Researcher: The target is a response regulator receiver protein from Cyanophyceae. Where does our 67-residue minibinder sit on it?

Target: MTTRRILVVDDEEFIQEIVQSCFEDIAGWDVITASSGKEGLVKAMKEQPDAIVLDMMMPEMDGMTFLRYLKADPNIQSIPVVLITAKVDFTEPMRLLSLGVAGAIAKPFDPILLVDQVCNYLGW

Starting binder: SPTPEQIDRNARLAKLLRRFIRIADKHGELEAGLGMMRDMVNTLGYVSPEVLRLYERQKRVVEAARQ

Predicted complex (target, then binder):
């Protein structure tokens, strides 16, 4: 069994629902959604997902702040993160290395390729 | 005739297309939704009648909304 649990953190409901649909219907993954960074951190603790897909541009708690809190908490710091973002500077290799994330996917994304891109970054 | 794998992929895609139609309508993103559907259908070597009907129907819906 290769069923995975993914937490999707994105405040844009259209994108969140499209991403969830791709992960569920293409990959058969168990998807948890959060519409804010704070909600995302709570669910990361509670559900212990195998990975997080994170939008960097969220109101109130942006992705940078989310990553800082994630990395500071030993109960969730090891959960790998793949970014999905319209901010092109977060796709640059030196930026990704400094953030300690597994990879980044640019918005807009191709829904057919999304699952494969996430799997490639995570080694799945 | 299609392989079992092609039949299964078309059945899964039909479910996803129905979700995309609902999601696009809910958010007023008909053009974006249609584009995503087109990209997915174009990856198929075999297109089931159900998938074709869903895609062609949505093309007509979006075209009508443009007018």
């Amino acid at each position: 069994m290769t069923t995975r649990r993914i937490l999707v953190v994105d405040d844009e409901e259209f994108i969140q629902e499209i991403v969830q649909s791709c992960f569920e219907d293409i990959a058969g993954w168990d998807v948890i959604t959060a519409s804010s960074g704070k909600e995302g951190l709570v669910k990361a603790m509670k559900e212990q997902p195998d990975a997080i897909v994170l939008d960097m541009m969220m109101p109130e708690m942006d992705g940078m702040t989310f990553l800082r809190y994630l990395k500071a908490d030993p109960n969730i710091q090891s959960i790998p993160v793949v970014l999905i973002t319209a901010k092109v500077d977060f796709t640059e290799p030196m930026r990704l290395l400094s953030l300690g994330v597994a990879g980044a996917i640019a918005k807009p994304f191709d829904p057919i390729l999304l699952v494969d891109q996430v799997c490639n970054y995570l080694g799945w | 005739s299609p392989t079992p794998e092609q039949i299964d992929r078309n059945a899964r895609l039909a479910k996803l297309l129905r979700r995309f139609i609902r999601i696009a309508d809910k958010h007023g993103e008909l053009e974006a939704g249609l584009g995503m559907m087109r990209d997915m259908v174009n990856t198929l070597g075999y297109v089931s009648p159900e998938v074709l009907r869903l895609y062609e129907r949505q093309k007509r819906v979006v075209e009508a909304a443009r007018q």

Modeller: The site spans the target's helix from Glu13 to Ile26 and a mostly loop segment from Pro108 to Leu113, mixing hydrophobic and acidic residues. All structures and outcomes here are computed, not measured.

Researcher: The starting design is the current lead. Its Arg19, on helix 1, hydrogen-bonds to target Ser21 and forms salt bridges with Glu24 and Asp25. What does Arg19Lys do?

Modeller: It is predicted to be tolerated. Lysine keeps only the Asp25 interaction, so a positive charge may suffice. Only improvements are carried forward, so arginine stays.

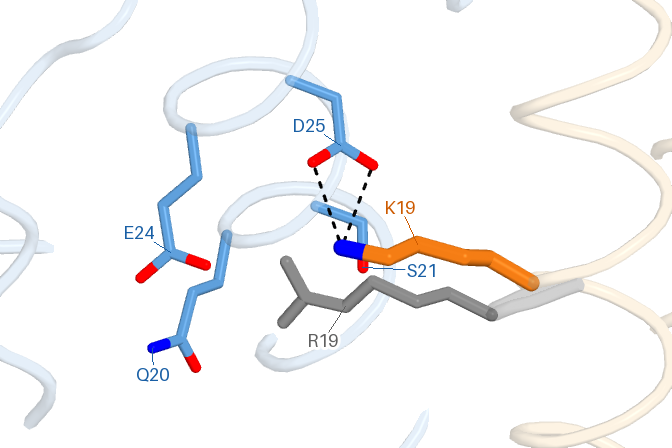
Arg19Lys, with the old side chain gray, the new one orange, and target Gln20, Ser21, Glu24 and Asp25 blue. Throughout, dashed lines are the polar contacts of just the one model drawn; some don't hold up in repeat predictions, and the text doesn't count them.

Researcher: Binder Phe20 rests against target Ile18, Cys22 and Pro111. How does Phe20Arg fare?

Modeller: Predicted affinity is far lower, and no reliable bound arrangement emerges. Burying a charge in that hydrophobic patch is probably costly.

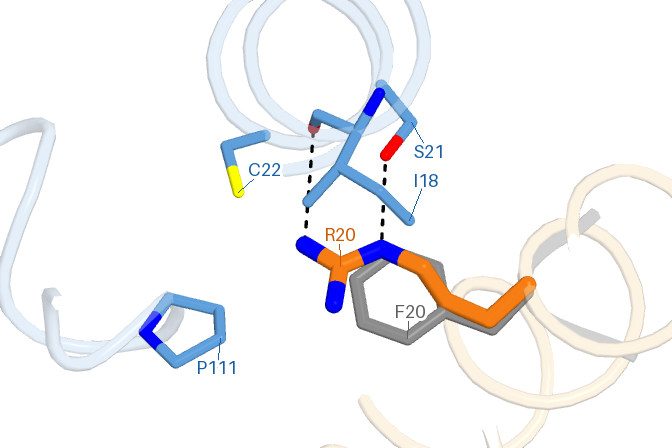
Phe20Arg beside target Ile18, Cys22 and Pro111.

Researcher: And Phe20Lys, replacing the same ring?

Modeller: That is a much poorer predicted binder, also without a dependable placement. Neither positive side chain seems able to replace the ring's nonpolar surface.

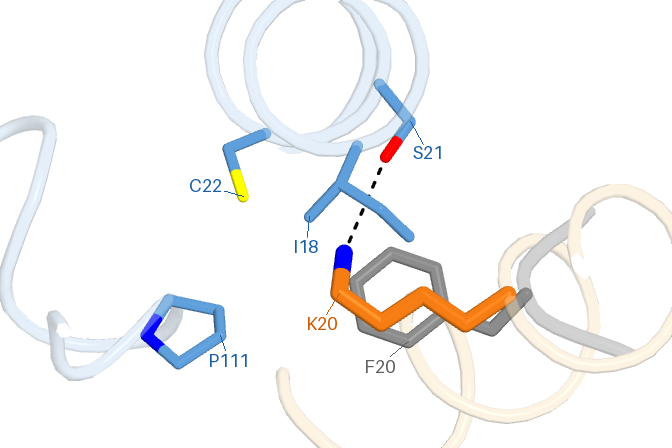
Phe20Lys beside target Ile18, Cys22 and Pro111.

Researcher: On the binder's helix 2, Asp39 grazes target Ile112. What about Asp39Phe?

Modeller: Predicted affinity is about the same. The ring meets target Phe109 and Asp110, and binder Met36 also reaches Phe109, but these additions bring no evident benefit.

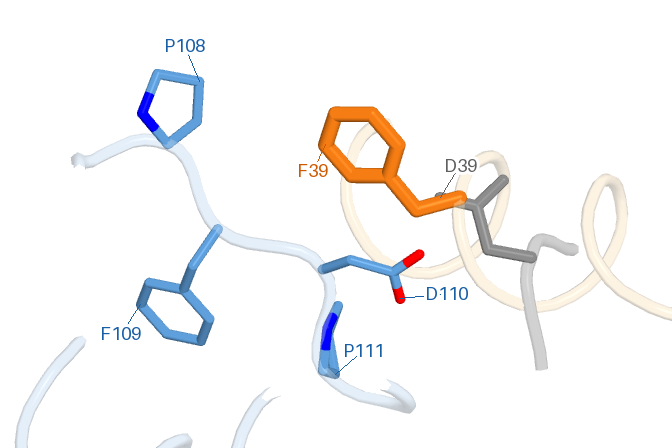
Asp39Phe near target Phe109 and Asp110.

Researcher: Arg12Asn/Ala32Met changes binder Arg12, which has no stable contact, and Ala32, which touches target Phe14. What happens?

Modeller: The pair is predicted to be tolerated. Asn12 brushes target Asp25 and Met32 keeps the Phe14 contact, suggesting spare room at position 32.

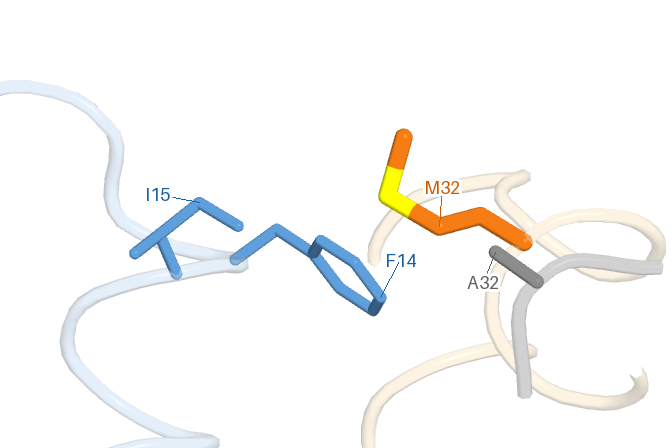
Ala32Met with target Phe14 and Ile15.

Researcher: Binder Lys26 forms a salt bridge with target Glu17. Does Lys26Arg matter?

Modeller: Expected binding is essentially unchanged. Arginine makes the same bridge, so either positive residue appears to serve.

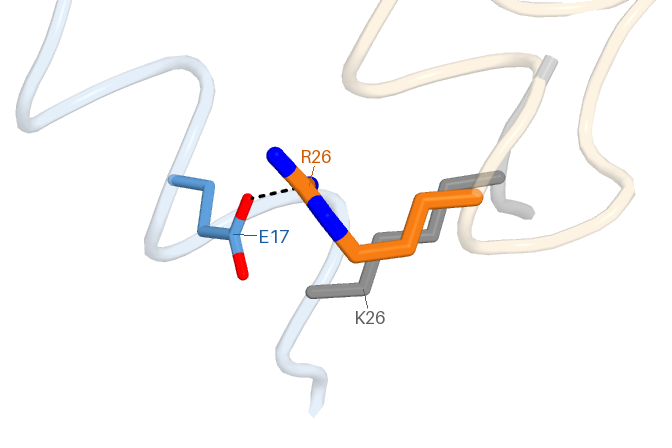
Lys26Arg with target Glu17.

Researcher: Consider Ile23Phe/Asp39Arg. Binder Ile23 lies against target Phe14, Glu17 and Ile18, while Asp39 just reaches target Ile112.

Modeller: This is expected to be a much weaker binder, and its position on the target is uncertain. The ring may crowd the target helix, though this round alone cannot separate the changes.

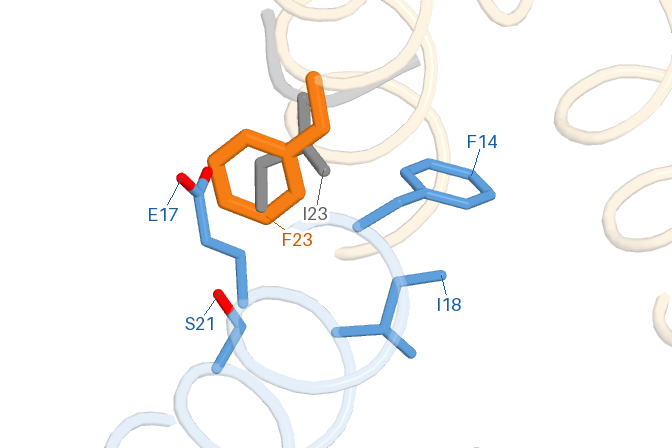
Ile23Phe among target Phe14, Glu17 and Ile18.

Researcher: Binder Leu16 contacts target Ser21, Asp25 and Ile26. What follows from Leu16Lys?

Modeller: Predicted affinity is lower, with no trustworthy picture of the new contacts. Despite the nearby acid, this position probably needs leucine's nonpolar fit against target Ile26.

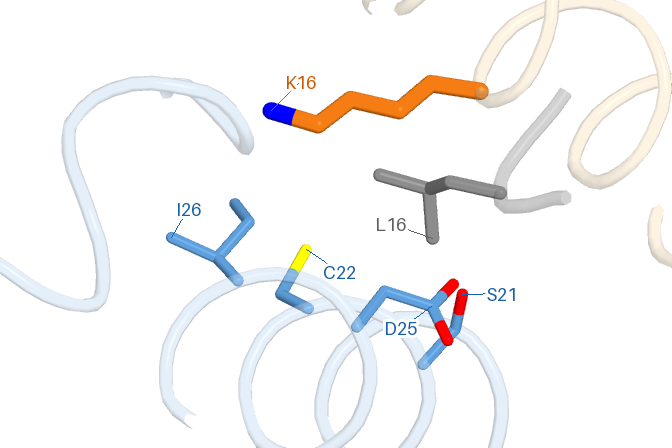
Leu16Lys near target Ser21, Asp25 and Ile26.

Researcher: Back at binder Arg19, which engages target Ser21, Glu24 and Asp25, what does Arg19Tyr give?

Modeller: A poorer predicted binder, whose placement is unresolved. Since lysine is tolerated here, losing the positive charge beside those acids is the likely cause.

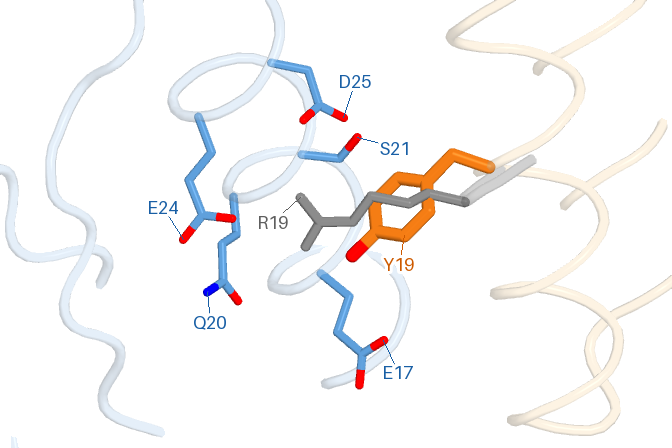
Arg19Tyr facing target Ser21, Glu24 and Asp25.

Researcher: What about Ile23Phe alone, where the isoleucine meets target Phe14, Glu17 and Ile18?

Modeller: It is predicted to be severely damaging, and the complex cannot be modelled with confidence. Phenylalanine thus causes a large loss without Asp39Arg, plausibly because its rigid ring is too bulky.

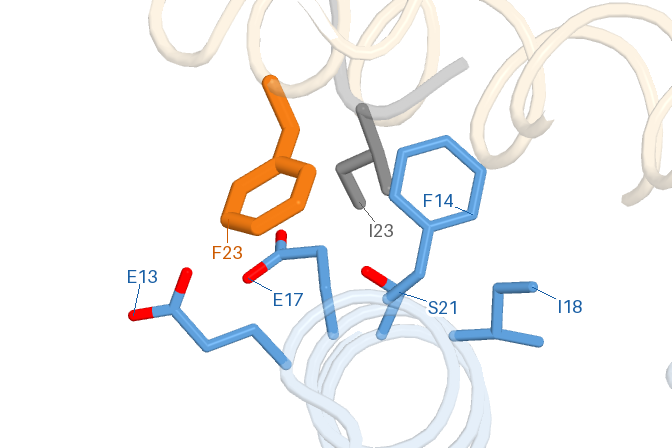
Ile23Phe with target Glu13, Phe14, Glu17, Ile18 and Ser21.

Researcher: Binder Met40 leans on target Ile112. How does Met40Leu compare?

Modeller: It is a comparable predicted binder. Leucine also touches Ile112, apparently an even hydrophobic exchange. The starting design remains the current lead.

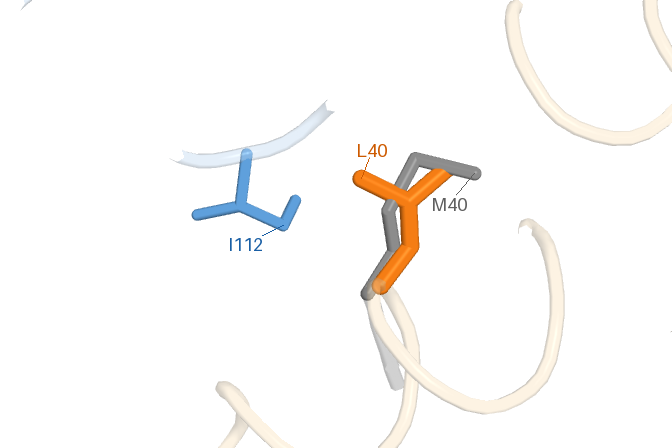
Met40Leu beside target Ile112.

Researcher: In Leu13Val/Met36Tyr, binder Leu13 has no lasting contact, and Met36 touches target Ile18 and Pro111. What is the result?

Modeller: It is a far better predicted binder and becomes the current lead, with both changes kept. Tyr36 contacts target Phe14, Ile15, Phe109 and Pro111. Binder Val13 skims target Ile112, and binder Lys15 now meets target Asp25. The aromatic ring spanning helix and loop probably contributes most, although the changes are not separated here.

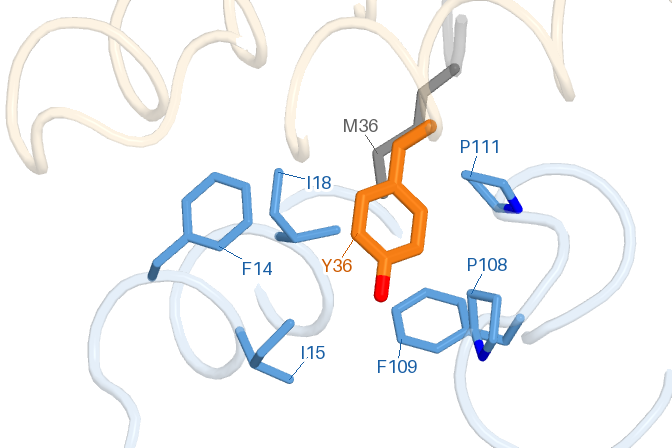
Met36Tyr among target Phe14, Ile15, Phe109 and Pro111.

Researcher: Binder Asp39 now lightly brushes target Phe109, Asp110 and Pro111. What does Asp39Ser do?

Modeller: It is predicted to be advantageous and joins the current lead. Serine sits against target Asp110, binder Thr43 gains a hydrogen bond to that acid, and binder Val13 and Leu44 settle against target Ile112. Removing charge repulsion may help. Small size may matter too, since phenylalanine brings no gain, albeit in the starting design.

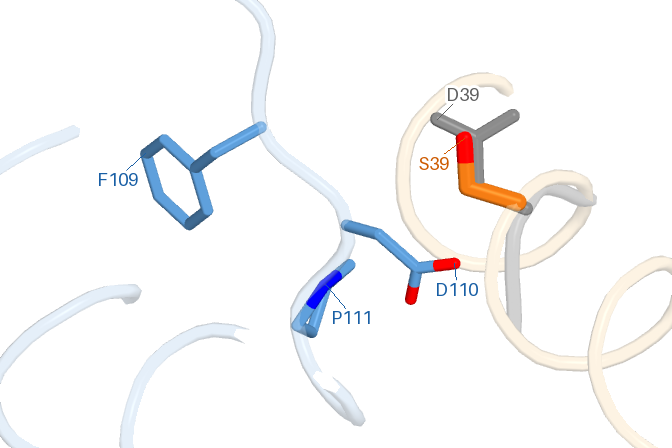
Asp39Ser with target Phe109, Asp110 and Pro111.

Researcher: Take Leu30Val/Tyr36Leu. Binder Leu30 has no consistent contact, while Tyr36 in the current lead touches target Phe14, Ile15, Pro108, Phe109 and Pro111.

Modeller: Predicted affinity is much lower. Val30 stays unengaged, and Leu36 reaches only target Phe14, Ile18 and Pro111. The binder also loses its Thr43 hydrogen bond and Leu44 contact. This supports the ring's importance, as leucine seems too small to fill that space, but an effect of Val30 cannot be excluded.

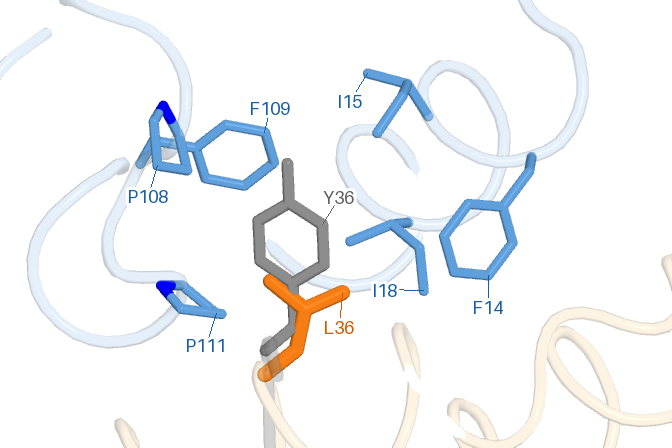
Tyr36Leu among target Phe14, Ile15, Ile18, Phe109 and Pro111.

Researcher: And Phe20Trp, where the binder's phenylalanine meets target Ile18, Cys22 and Pro111?

Modeller: It is expected to be a far weaker binder. Tryptophan keeps Ile18 and Pro111 and hydrogen-bonds to target Ser21, but loses Cys22. Binder Arg19 loses its own bond to Ser21, while binder Val13 and Tyr36 part from target Ile112 and Pro108, respectively. The larger ring probably displaces its neighbours.

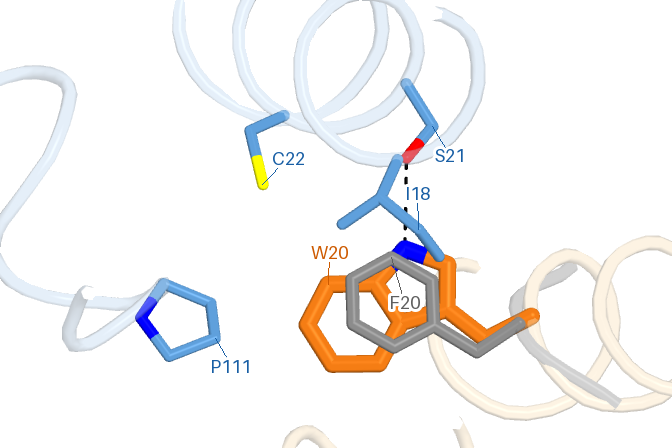
Phe20Trp beside target Ile18, Ser21, Cys22 and Pro111.

Researcher: What about Ile23Leu/Ala32Leu? Both original residues touch target Phe14, and Ile23 also meets target Glu17 and Ile18.

Modeller: The pair is predicted to be tolerated, leaving the current lead as it is. Both leucines retain those contacts. Binder Ala24 gains target Phe14, while binder Phe20 loses target Cys22, and binder Lys26 and His27 lose packing against target Glu17. Leucine presumably fits position 23 because it resembles isoleucine in size and chemistry.

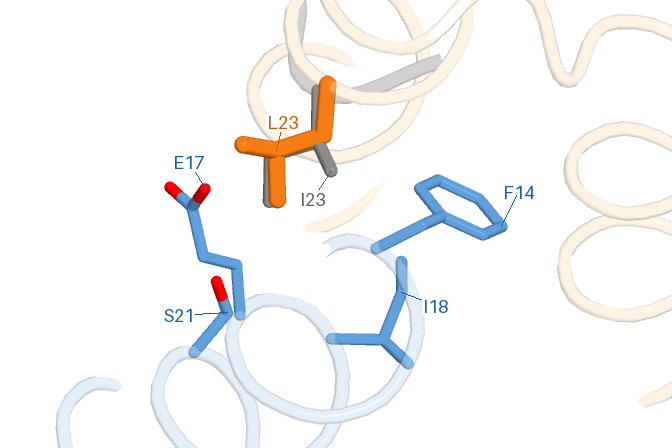
Ile23Leu among target Phe14, Glu17 and Ile18.

Researcher: Binder Met40 now lies against target Pro111 and Ile112. How does Met40Ala fare?

Modeller: Predicted affinity is higher, so alanine enters the current lead. It keeps both contacts, and binder Thr43 reaches target Leu113, although binder Lys26 loses packing against target Glu17. A short side chain may let helix 2 settle against the loop in a way methionine and leucine do not.

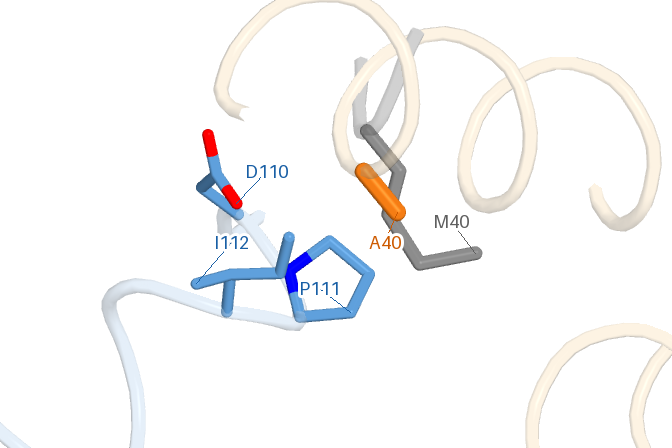
Met40Ala near target Asp110, Pro111 and Ile112.

Researcher: Binder Arg12 now hydrogen-bonds to the backbone of target Ile26, and binder Ile23 still meets target Phe14, Glu17 and Ile18. What does Arg12Leu/Ile23Lys give?

Modeller: A poorer predicted binder. Leu12 touches target Asp25 and Ile26. Lys23 keeps Phe14 and forms a salt bridge with Glu17, but leaves Ile18. Binder Arg19 loses its bonds to target Ser21 and Glu24, and binder Leu16 loses target Cys22, despite some added packing elsewhere. The new bridge probably cannot repay these losses, though either change could be responsible.

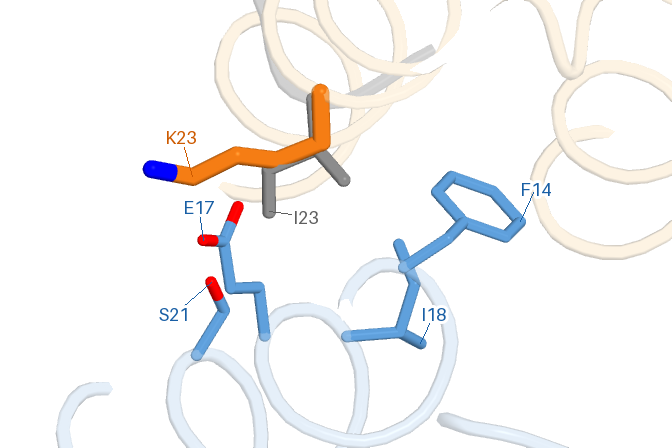
Ile23Lys among target Phe14, Glu17 and Ile18.

Researcher: Which design comes out best overall?

Modeller: The one carrying Leu13Val/Met36Tyr/Asp39Ser/Met40Ala. It is expected to be a much stronger binder than the start, and its interface is modelled with confidence.

Its sequence is: SPTPEQIDRNARVAKLLRRFIRIADKHGELEAGLGYMRSAVNTLGYVSPEVLRLYERQKRVVEAARQ

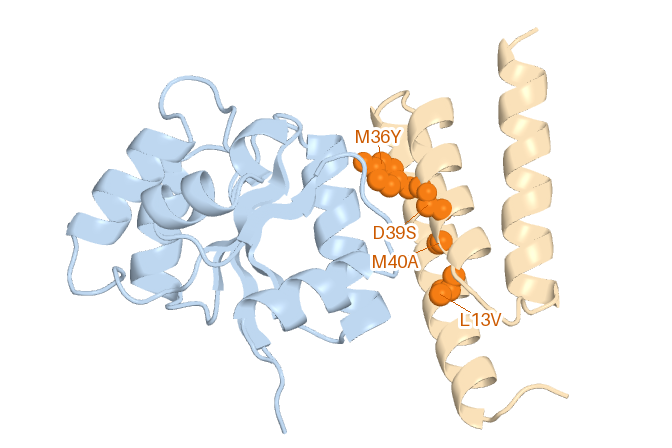
The final complex, with the target pale blue, the binder pale orange, and side chains that differ from the start as orange spheres.

Researcher: So what does this target want from a binder?

Modeller: On helix 1, the predictions favor a closely fitted hydrophobic strip: leucine at 16, phenylalanine at 20 against target Ile18, Cys22 and Pro111, and isoleucine or leucine at 23. Alongside it, arginine or lysine at 19 and 26 complements the target's acids.

On helix 2, they favor tyrosine at 36, spanning the target's helix and loop, although that evidence comes from paired changes. Small residues do best facing target Asp110 to Ile112, namely serine at 39 and alanine at 40, while position 32 accepts larger nonpolar side chains.

They argue against positive charge at 16 or 20, and possibly 23, against trading the charge at 19 for tyrosine, and probably against giving up the ring at 36. Extra bulk is also best avoided where the fit appears snug, as with tryptophan at 20 or phenylalanine at 23.